# Substitutions in a minibinder against a Eubacteriales RNA-binding protein

The target is an RNA-binding protein from Eubacteriales, possibly a single domain of it.

Target sequence: MIETMIDAKFKSLLGREYAHLRVPSLLYARVTRISGNEHDLQILDESKVADVRFPRISNVRSNSIFALGDIVVIGLLYGKLSRAYIIEKVT

Starting minibinder sequence: SLELEIEEAKLNRAYRVALSKARIISSLIKDQAEGFGSKKVRKAYIKKNNPLLIDFQEIVNELFEENFKSQKLIDKAKKRFKKEIEKLMQ

Modelled complex:
């Protein structure tokens, strides 16, 4: 049944080669720029290595104090990168 | 012929499934791109990820060749799908 084969191939592409399109709700990120209370973030993988499949997330507001290079946990409201929120610093 | 009509109906059903999945792919890419503040960055992200649509198109085309007998129907479907994929990549 070709419909089932199409679905299986679709899931395989999104499960391995393009998994970044189905981002989890919680991610590691590194603070790469600070401007006042706005932060730029580089998404990291599970091993805290930069995930170059993503451009930086820009201008994430937080009243918490961070330094360049800090690793944080971010949440994605409704699974959207446009709604990233810094949860806490990982030390 | 009845056999050709049945094959055409099966192909059209498979085509609708493939197009539905391609639209989901395009939507995932574009929804993520909206997370970036600059129009230039959004466009670059979409272009960086659009090869997924080409990869999917190639897989679907191969499945059409493997699962249907009428080359006329297959070629028609592949031509339609190519146009839809190009539209989604814009």
């Amino acid at each position: 049944m070709i419909e089932t084969m199409i679905d299986a191939k679709f899931k395989s592409l999104l499960g391995r080669e393009y998994a970044h399109l189905r981002v989890p709700s919680l991610l590691y990120a590194r603070v790469t720029r600070i401007s006042g209370n706005e932060h730029d973030l580089q998404i990291l993988d599970e091993s805290k290595v930069a995930d170059v499949r993503f451009p930086r997330i820009s201008n994430v507001r937080s009243n918490s104090i961070f330094a360049l290079g800090d690793i944080v946990v971010i949440g994605l409201l409704y699974g959207k990168l446009s709604r990233a929120y810094i949860i806490e610093k990982v030390t | 012929s009845l056999e050709l009509e049945i094959e055409e109906a099966k192909l059209n059903r498979a085509y609708r499934v493939a197009l539905s999945k391609a639209r989901i792919i395009s939507s995932l890419i574009k929804d993520q791109a909206e997370g970036f503040g600059s129009k230039k960055v959004r466009k670059a992200y979409i272009k960086k990820n659009n090869p997924l649509l080409i990869d999917f198109q190639e897989i679907v085309n191969e499945l059409f060749e493997e699962n249907f007998k009428s080359q006329k129907l297959i070629d028609k479907a592949k031509k339609r799908f190519k146009k839809e994929i190009e539209k989604l990549m814009q």

All structures and outcomes here are computed predictions, and none has been tested by experiment.

## L28I+Y45V

Compared with the starting design, L28I+Y45V is predicted to be deleterious. Originally, binder L28 on helix 1 rests against target L14, and binder Y45 on helix 2 against target P55. Both replacements branch close to the backbone, and valine lacks the ring that suits a proline surface. The mutant cannot be placed reliably on the target, however, so its contacts offer no explanation. The starting design remains the current lead.

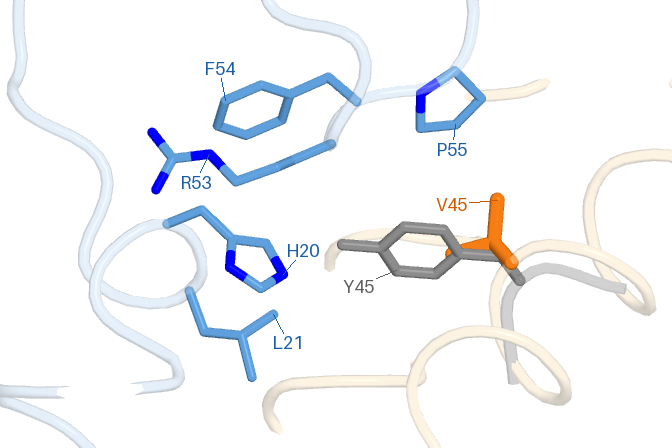
Binder Y45V near target H20, L21 and P55, with the old side chain gray, the new one orange and target residues blue. Each close-up shows one of several predicted models, with close polar atoms joined by dashes; the text goes by what most predictions agree on, which may be fewer bonds.

## Y45F+P51G

Y45F+P51G is predicted to be neutral, and the lead is unchanged. On helix 2, F45 keeps the contact with target P55 and adds target L21, while G51, like the proline, only grazes target Y18. Binder Q32 shifts a hydrogen bond from the backbone of target H20 to that of G79 and loses its packing against target L21. The hydroxyl of binder Y45 appears dispensable.

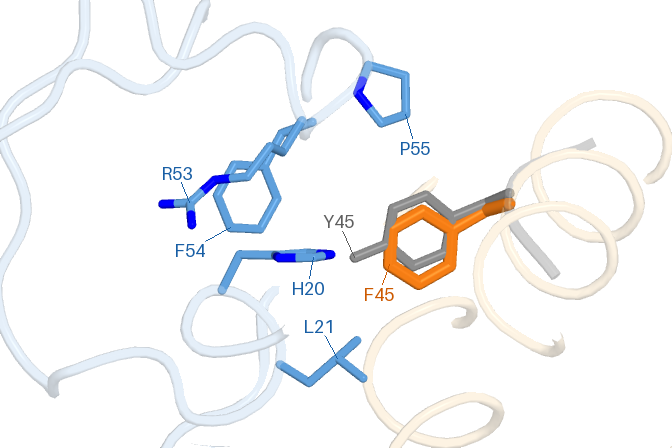
Binder Y45F beside target L21, F54 and P55.

## A14L+A18V

The A14L+A18V mutant is predicted to bind more weakly. These helix 1 alanines touch target I2 and I6, respectively. The larger replacements keep those contacts, and binder L14 also reaches target I6, but binder L63, F64 and F68 all lose target I2. Added bulk on one helix may be displacing the other from a patch they share.

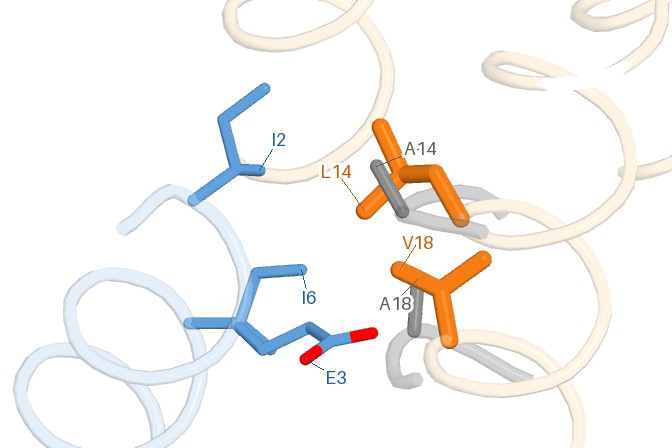
Binder A14L+A18V with target I2, E3 and I6.

## Q32N+G35A

Q32N+G35A brings a large predicted gain and becomes the current lead. Near the end of helix 1, binder Q32 hydrogen bonds to the backbone of target H20 and L21 and lies against L21 and L81. The shorter asparagine keeps only the bond to target L21. Where glycine scarcely meets target L81 and S82, binder A35 sits against both and forms a backbone hydrogen bond with target S58.

Other binder residues engage too: F36 reaches target L81, the G37 backbone bonds to target S58, and N49 meets target L21. A shorter amide and a helix-favoring methyl group may let this region settle more snugly, though neither substitution can be credited alone.

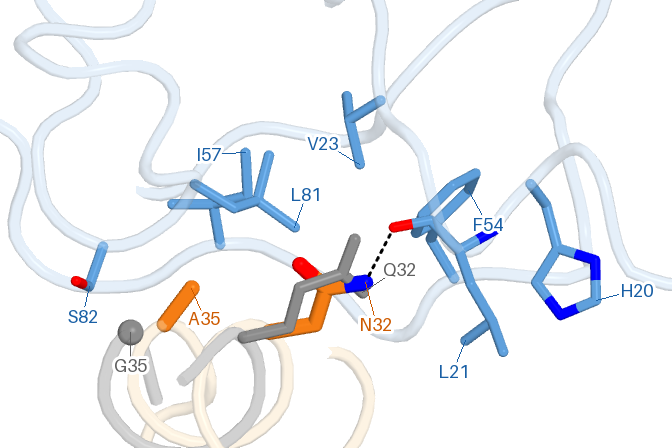
Binder Q32N+G35A among target H20, L21, L81 and S82.

## P51S+L52A

P51S+L52A is predicted to be beneficial, and both substitutions join Q32N+G35A in the current lead. On helix 2, proline only brushes target Y18, whereas S51 hydrogen bonds to it through both backbone and side chain. Binder A52 keeps the leucine's contact with target Y18, and binder D55 now lies against that tyrosine too. Binder positions 52 and 59 both lose target L13, so a better fit around Y18 may outweigh some lost hydrophobic contact.

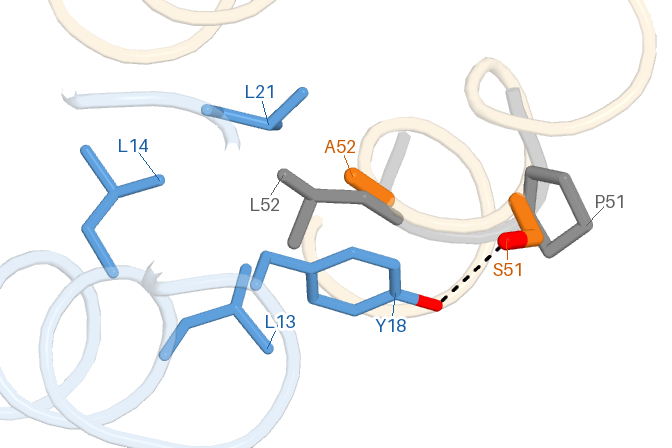
Binder P51S+L52A near target L13, L14, Y18 and L21.

## A18E+I59Q

A large predicted loss follows from A18E+I59Q. Binder E18 touches target I6 as alanine does, but brings a charge to a hydrophobic surface. Nearby, binder A14 loses target I2, and binder V17 loses target E3 and I6. On helix 2, Q59 trades isoleucine's packing against target K9 for glancing contact with K9 and L13. Polar groups are costly to remove from water, which may explain the loss at either site.

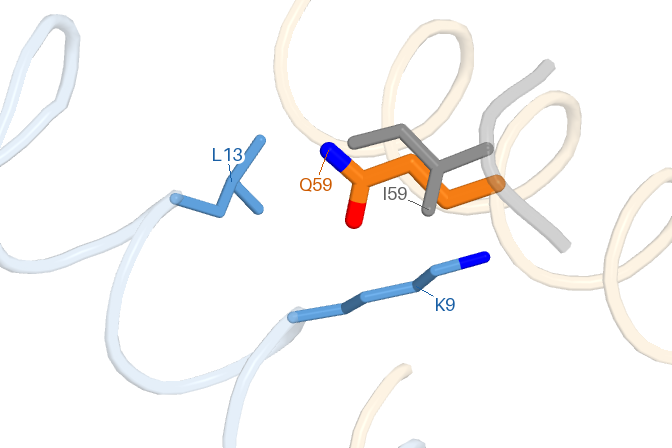
Binder I59Q beside target K9 and L13.

## A18Y+K21P

A18Y+K21P is predicted to be harmful. The binder's new tyrosine adds target I2 to the existing contact with I6. Proline at binder position 21 keeps target F10 but gives up the lysine's salt bridge and packing with target D7. Binder V17, L28 and F64 also lose contacts. Proline cannot donate a backbone hydrogen bond, so distortion of helix 1 is plausible, although the tyrosine may contribute.

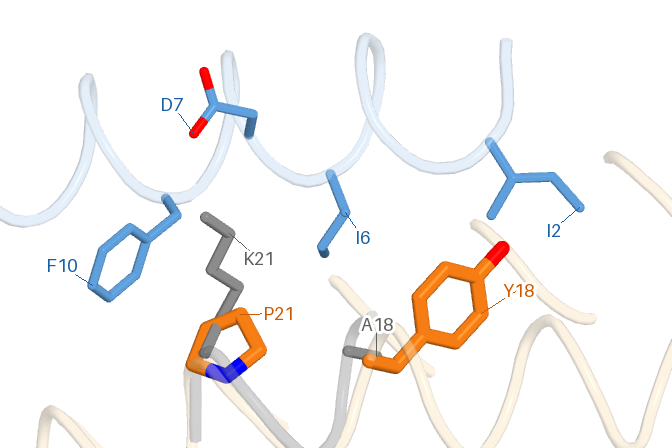
Binder A18Y+K21P with target I2, I6, D7 and F10.

## K21Y+A52L

With K21Y+A52L, the design is predicted to bind more weakly. Binder Y21 replaces the salt bridge to target D7 with a hydrogen bond and reaches target I6, which binder V17 loses. Restoring binder L52 brings positions 52 and 59 back against target L13, and the backbone bond to target Y18 moves from S51 to L52. The result fits a preference for alanine at 52, without isolating it.

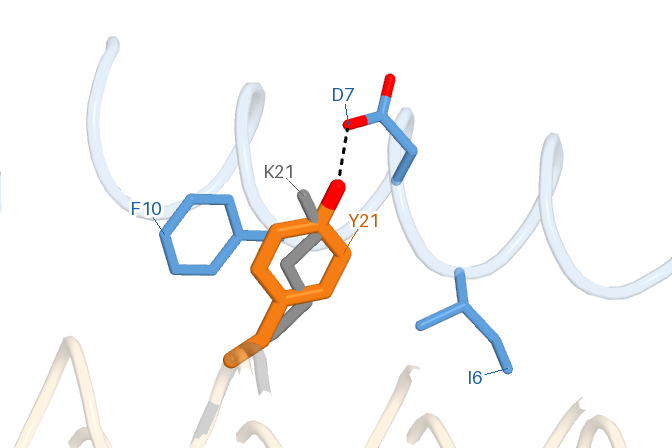
Binder K21Y near target I6, D7 and F10.

## I25H+N49R

I25H+N49R is predicted to be strongly deleterious. In the current lead, I25 on helix 1 lies against target F10, while N49 on helix 2 hydrogen bonds to target H20 and touches L21. The mutant has no dependable modelled placement, so its contacts are unknown. A polar ring and a long, charged side chain may suit this largely hydrophobic region poorly.

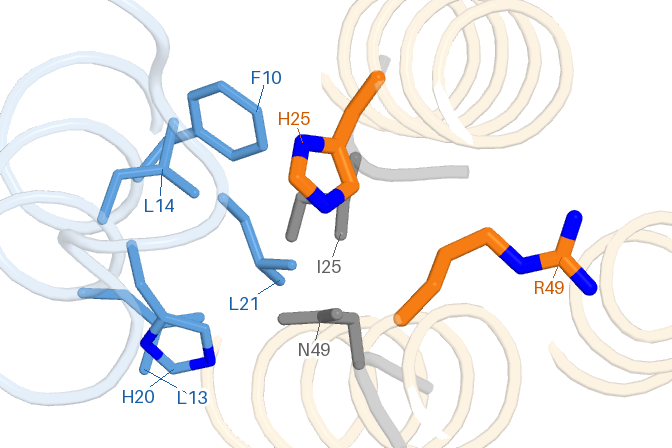
Binder I25H+N49R among target F10, L14, H20 and L21.

## S51K+D55N

S51K+D55N makes little predicted difference and is not carried forward. Binder K51 loses the serine's hydrogen bonds to target Y18. Binder N55 still bonds to that tyrosine but no longer packs against it, and it removes a negative charge close to target E17. Relief of repulsion may offset the lost contacts, or the serine's bonds may simply matter little.

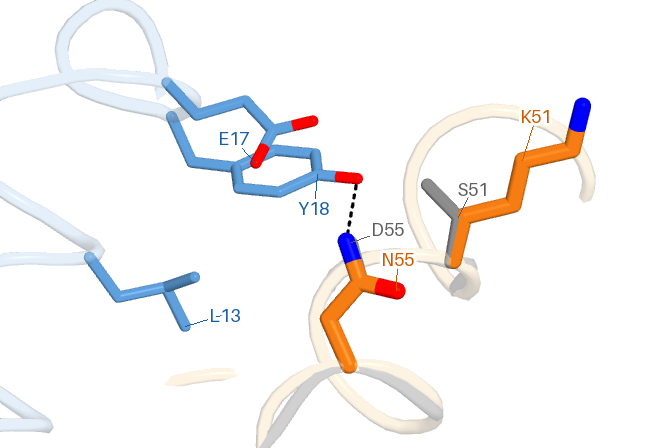
Binder S51K+D55N beside target L13, E17 and Y18.

## K21R+I59L

The conservative pair K21R+I59L is predicted to be harmless, with no clear gain over the current lead, which stays. Binder R21 preserves the salt bridge to target D7 and the contact with F10. Binder L59 meets target K9 as isoleucine does, and binder L63 joins it there. Similar chemistry seems to do much the same job.

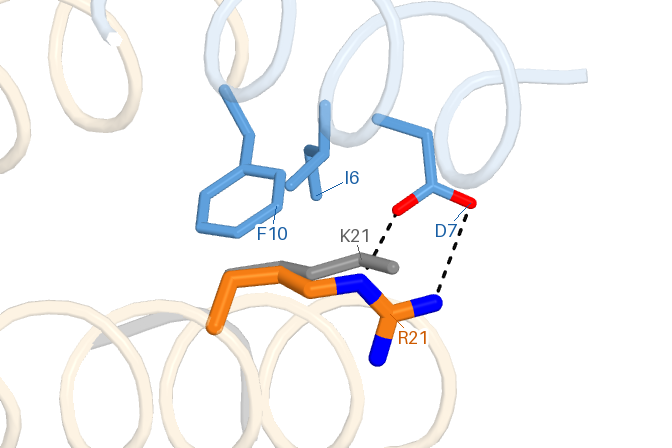
Binder K21R with target I6, D7 and F10.

## L63M+N67Q

For L63M+N67Q the prediction is neutral, so neither substitution is kept. Toward the end of helix 2, M63 covers target M5 and I6 just as leucine does. Binder Q67 retains target I2 and extends to M5. This region appears to accept slightly longer side chains of similar character without rewarding them.

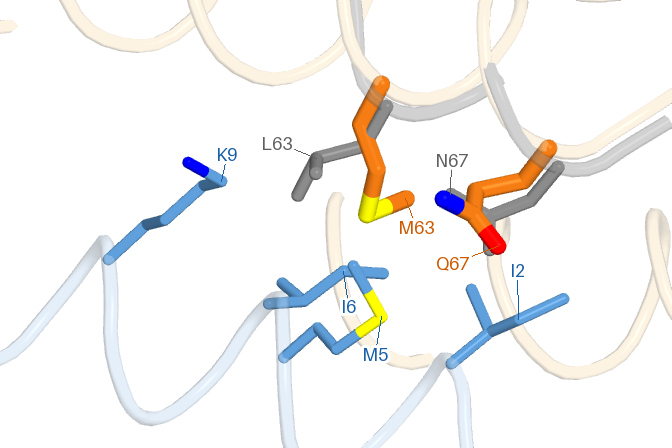
Binder L63M+N67Q near target I2, M5, I6 and K9.

## N32P+F64K

N32P+F64K is predicted to bind far more weakly. Binder P32 touches target L81 but cannot make the asparagine's hydrogen bond to the backbone of target L21, and binder L28 also loses L21. On helix 2, K64 hardly reaches target I2, where phenylalanine sits, and binder N67 loses that contact as well. Two separate patches are disturbed, and either could account for the loss.

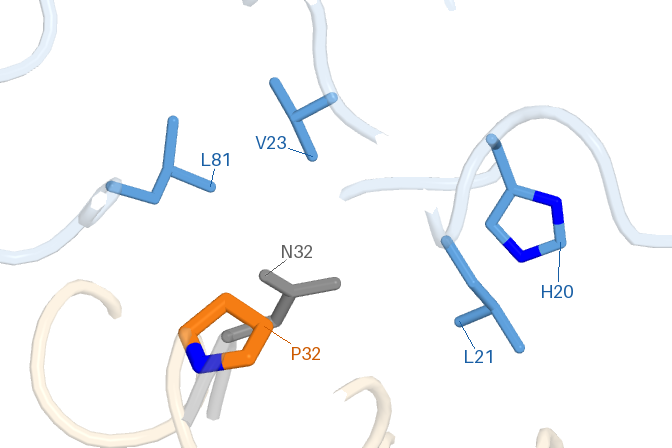
Binder N32P among target H20, L21, V23 and L81.

## L28W+N32Y

L28W+N32Y produces a large predicted loss. Binder W28 keeps the leucine's contacts with target L14 and L21 and adds F10 and R22. Binder Y32 retains the bond to the target L21 backbone, adds one to V23, and lies against L21, V23 and L81. These richer contacts do not explain the outcome. Fitting large rings along helix 1 may carry a cost in strain.

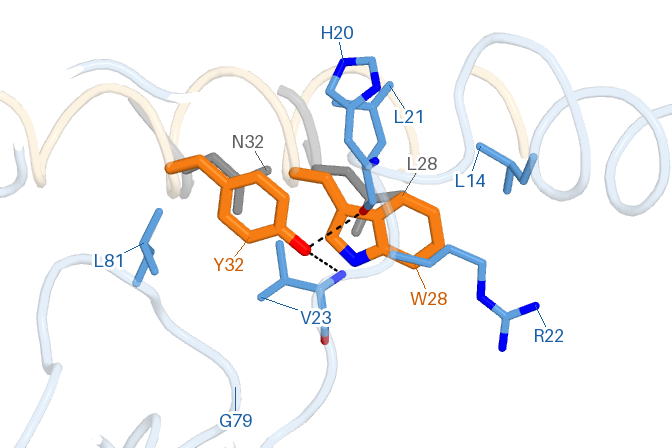
Binder L28W+N32Y with target L14, L21, R22, V23 and L81.

## K21E+I29T

K21E+I29T is predicted to bind about as well as the current lead, and does not replace it. Binder E21 still touches target D7 and F10, although the salt bridge becomes a pairing of like charges. Binder T29 only skims target L21, where isoleucine makes fuller contact. Meanwhile, binder N32 gains target L81 and binder V17 loses target I6. Tolerance of a charge reversal suggests that the salt bridge contributes little.

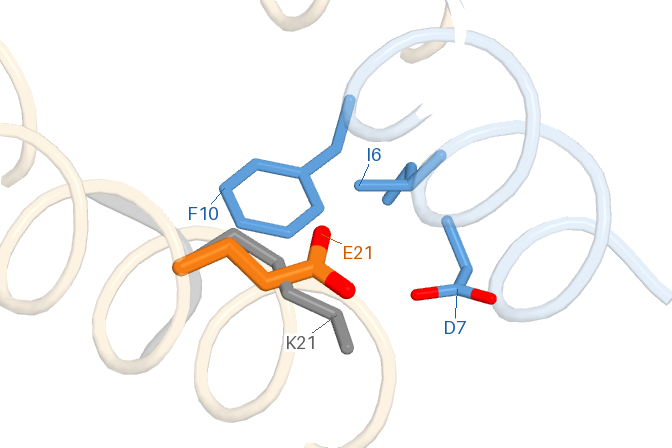
Binder K21E beside target I6, D7 and F10.

## N32M+F68M

N32M+F68M is predicted to be very harmful. Binder M32 exchanges the hydrogen bond to the target backbone for hydrophobic contact with target L21, V23, F54 and L81. Binder F36 loses target L81, and binder N49 loses target L21. In the loop after helix 2, M68 fails to hold the phenylalanine's contact with target I2. A compact amide again seems preferable at position 32, though the missing ring at 68 may also matter.

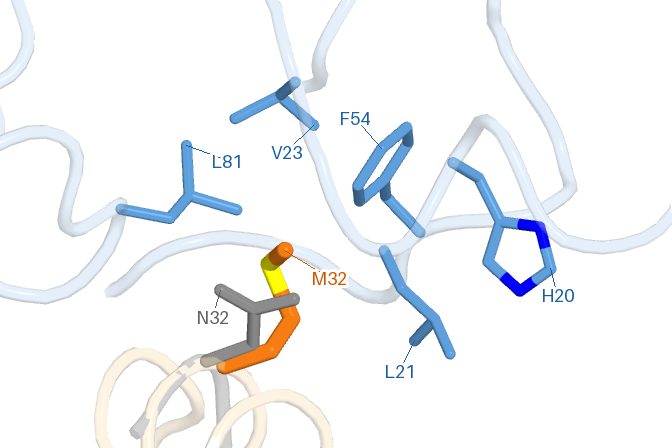
Binder N32M near target L21, V23, F54 and L81.

## A14P+A18L

Neither a gain nor a loss is predicted for A14P+A18L, which is set aside. Binder P14 keeps target I2 and adds E3, while binder R13 loses its salt bridge to E3. Binder L18 touches target I6 as alanine does. Position 18 can apparently hold a larger aliphatic group, so size there is unlikely to be the whole reason for the earlier losses.

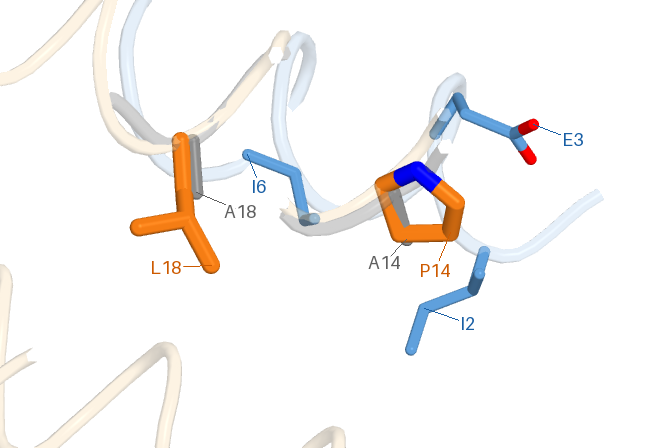
Binder A14P+A18L with target I2, E3 and I6.

## I29Y+F36Y

The I29Y+F36Y mutant is predicted to bind much more weakly. On helix 1, Y29 keeps the isoleucine's contact with target L21. In the binder's loop, Y36 retains target P55 and L81 and adds R56. The contacts reveal no cause, though extra bulk or a hydroxyl buried without a partner could be responsible.

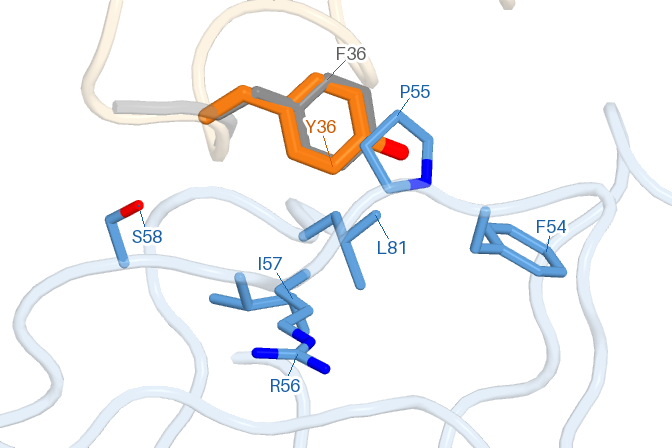
Binder F36Y among target P55, R56, S58 and L81.

## The final design and what the target wants

The best design carries Q32N+G35A+P51S+L52A. It is predicted to bind far more tightly than the starting design, with a confidently modelled interface.

Final sequence: SLELEIEEAKLNRAYRVALSKARIISSLIKDNAEAFGSKKVRKAYIKKNNSALIDFQEIVNELFEENFKSQKLIDKAKKRFKKEIEKLMQ

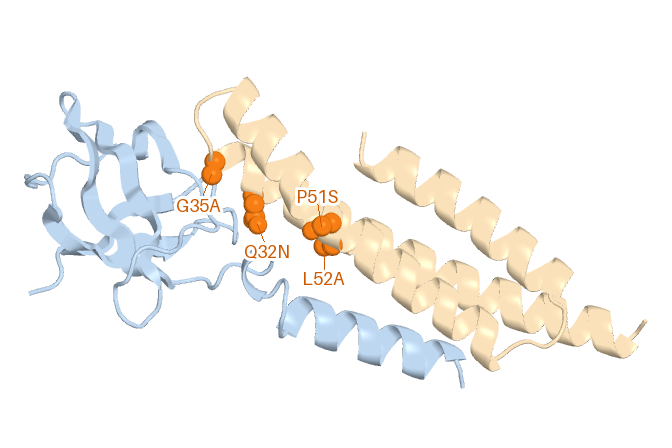
The final complex, with the target pale blue, the binder pale orange and the side chains of Q32N+G35A+P51S+L52A as orange spheres.

The predictions favor hydrophobic coverage of target I2, I6, F10, L13, L14 and L21. Aliphatic side chains at binder positions 14, 17, 18, 24, 25, 28 and 29 supply it, together with binder F56, L63, F64 and F68. Rings at binder positions 36 and 45 cover target P55, with either phenylalanine or tyrosine accepted at 45.

The predicted gains come from compact residues, introduced in pairs. Binder N32 bonds to the backbone of target L21 while A35 fits against target L81 and S82, and the nearby binder G37 bonds to target S58. Binder S51 and A52 fit around target Y18, although the serine appears replaceable. The salt bridges to target E3 and D7 seem less important.

The predictions disfavor mutants that replace binder N32 with proline, tyrosine or methionine, put large rings at 28 or 29, or add polar groups at 18, 25, 36, 59 or 64. Each of these warnings rests on paired substitutions, so the individual causes remain uncertain. Overall, the predictions favor a close fit with matching chemistry over extra contact from larger side chains.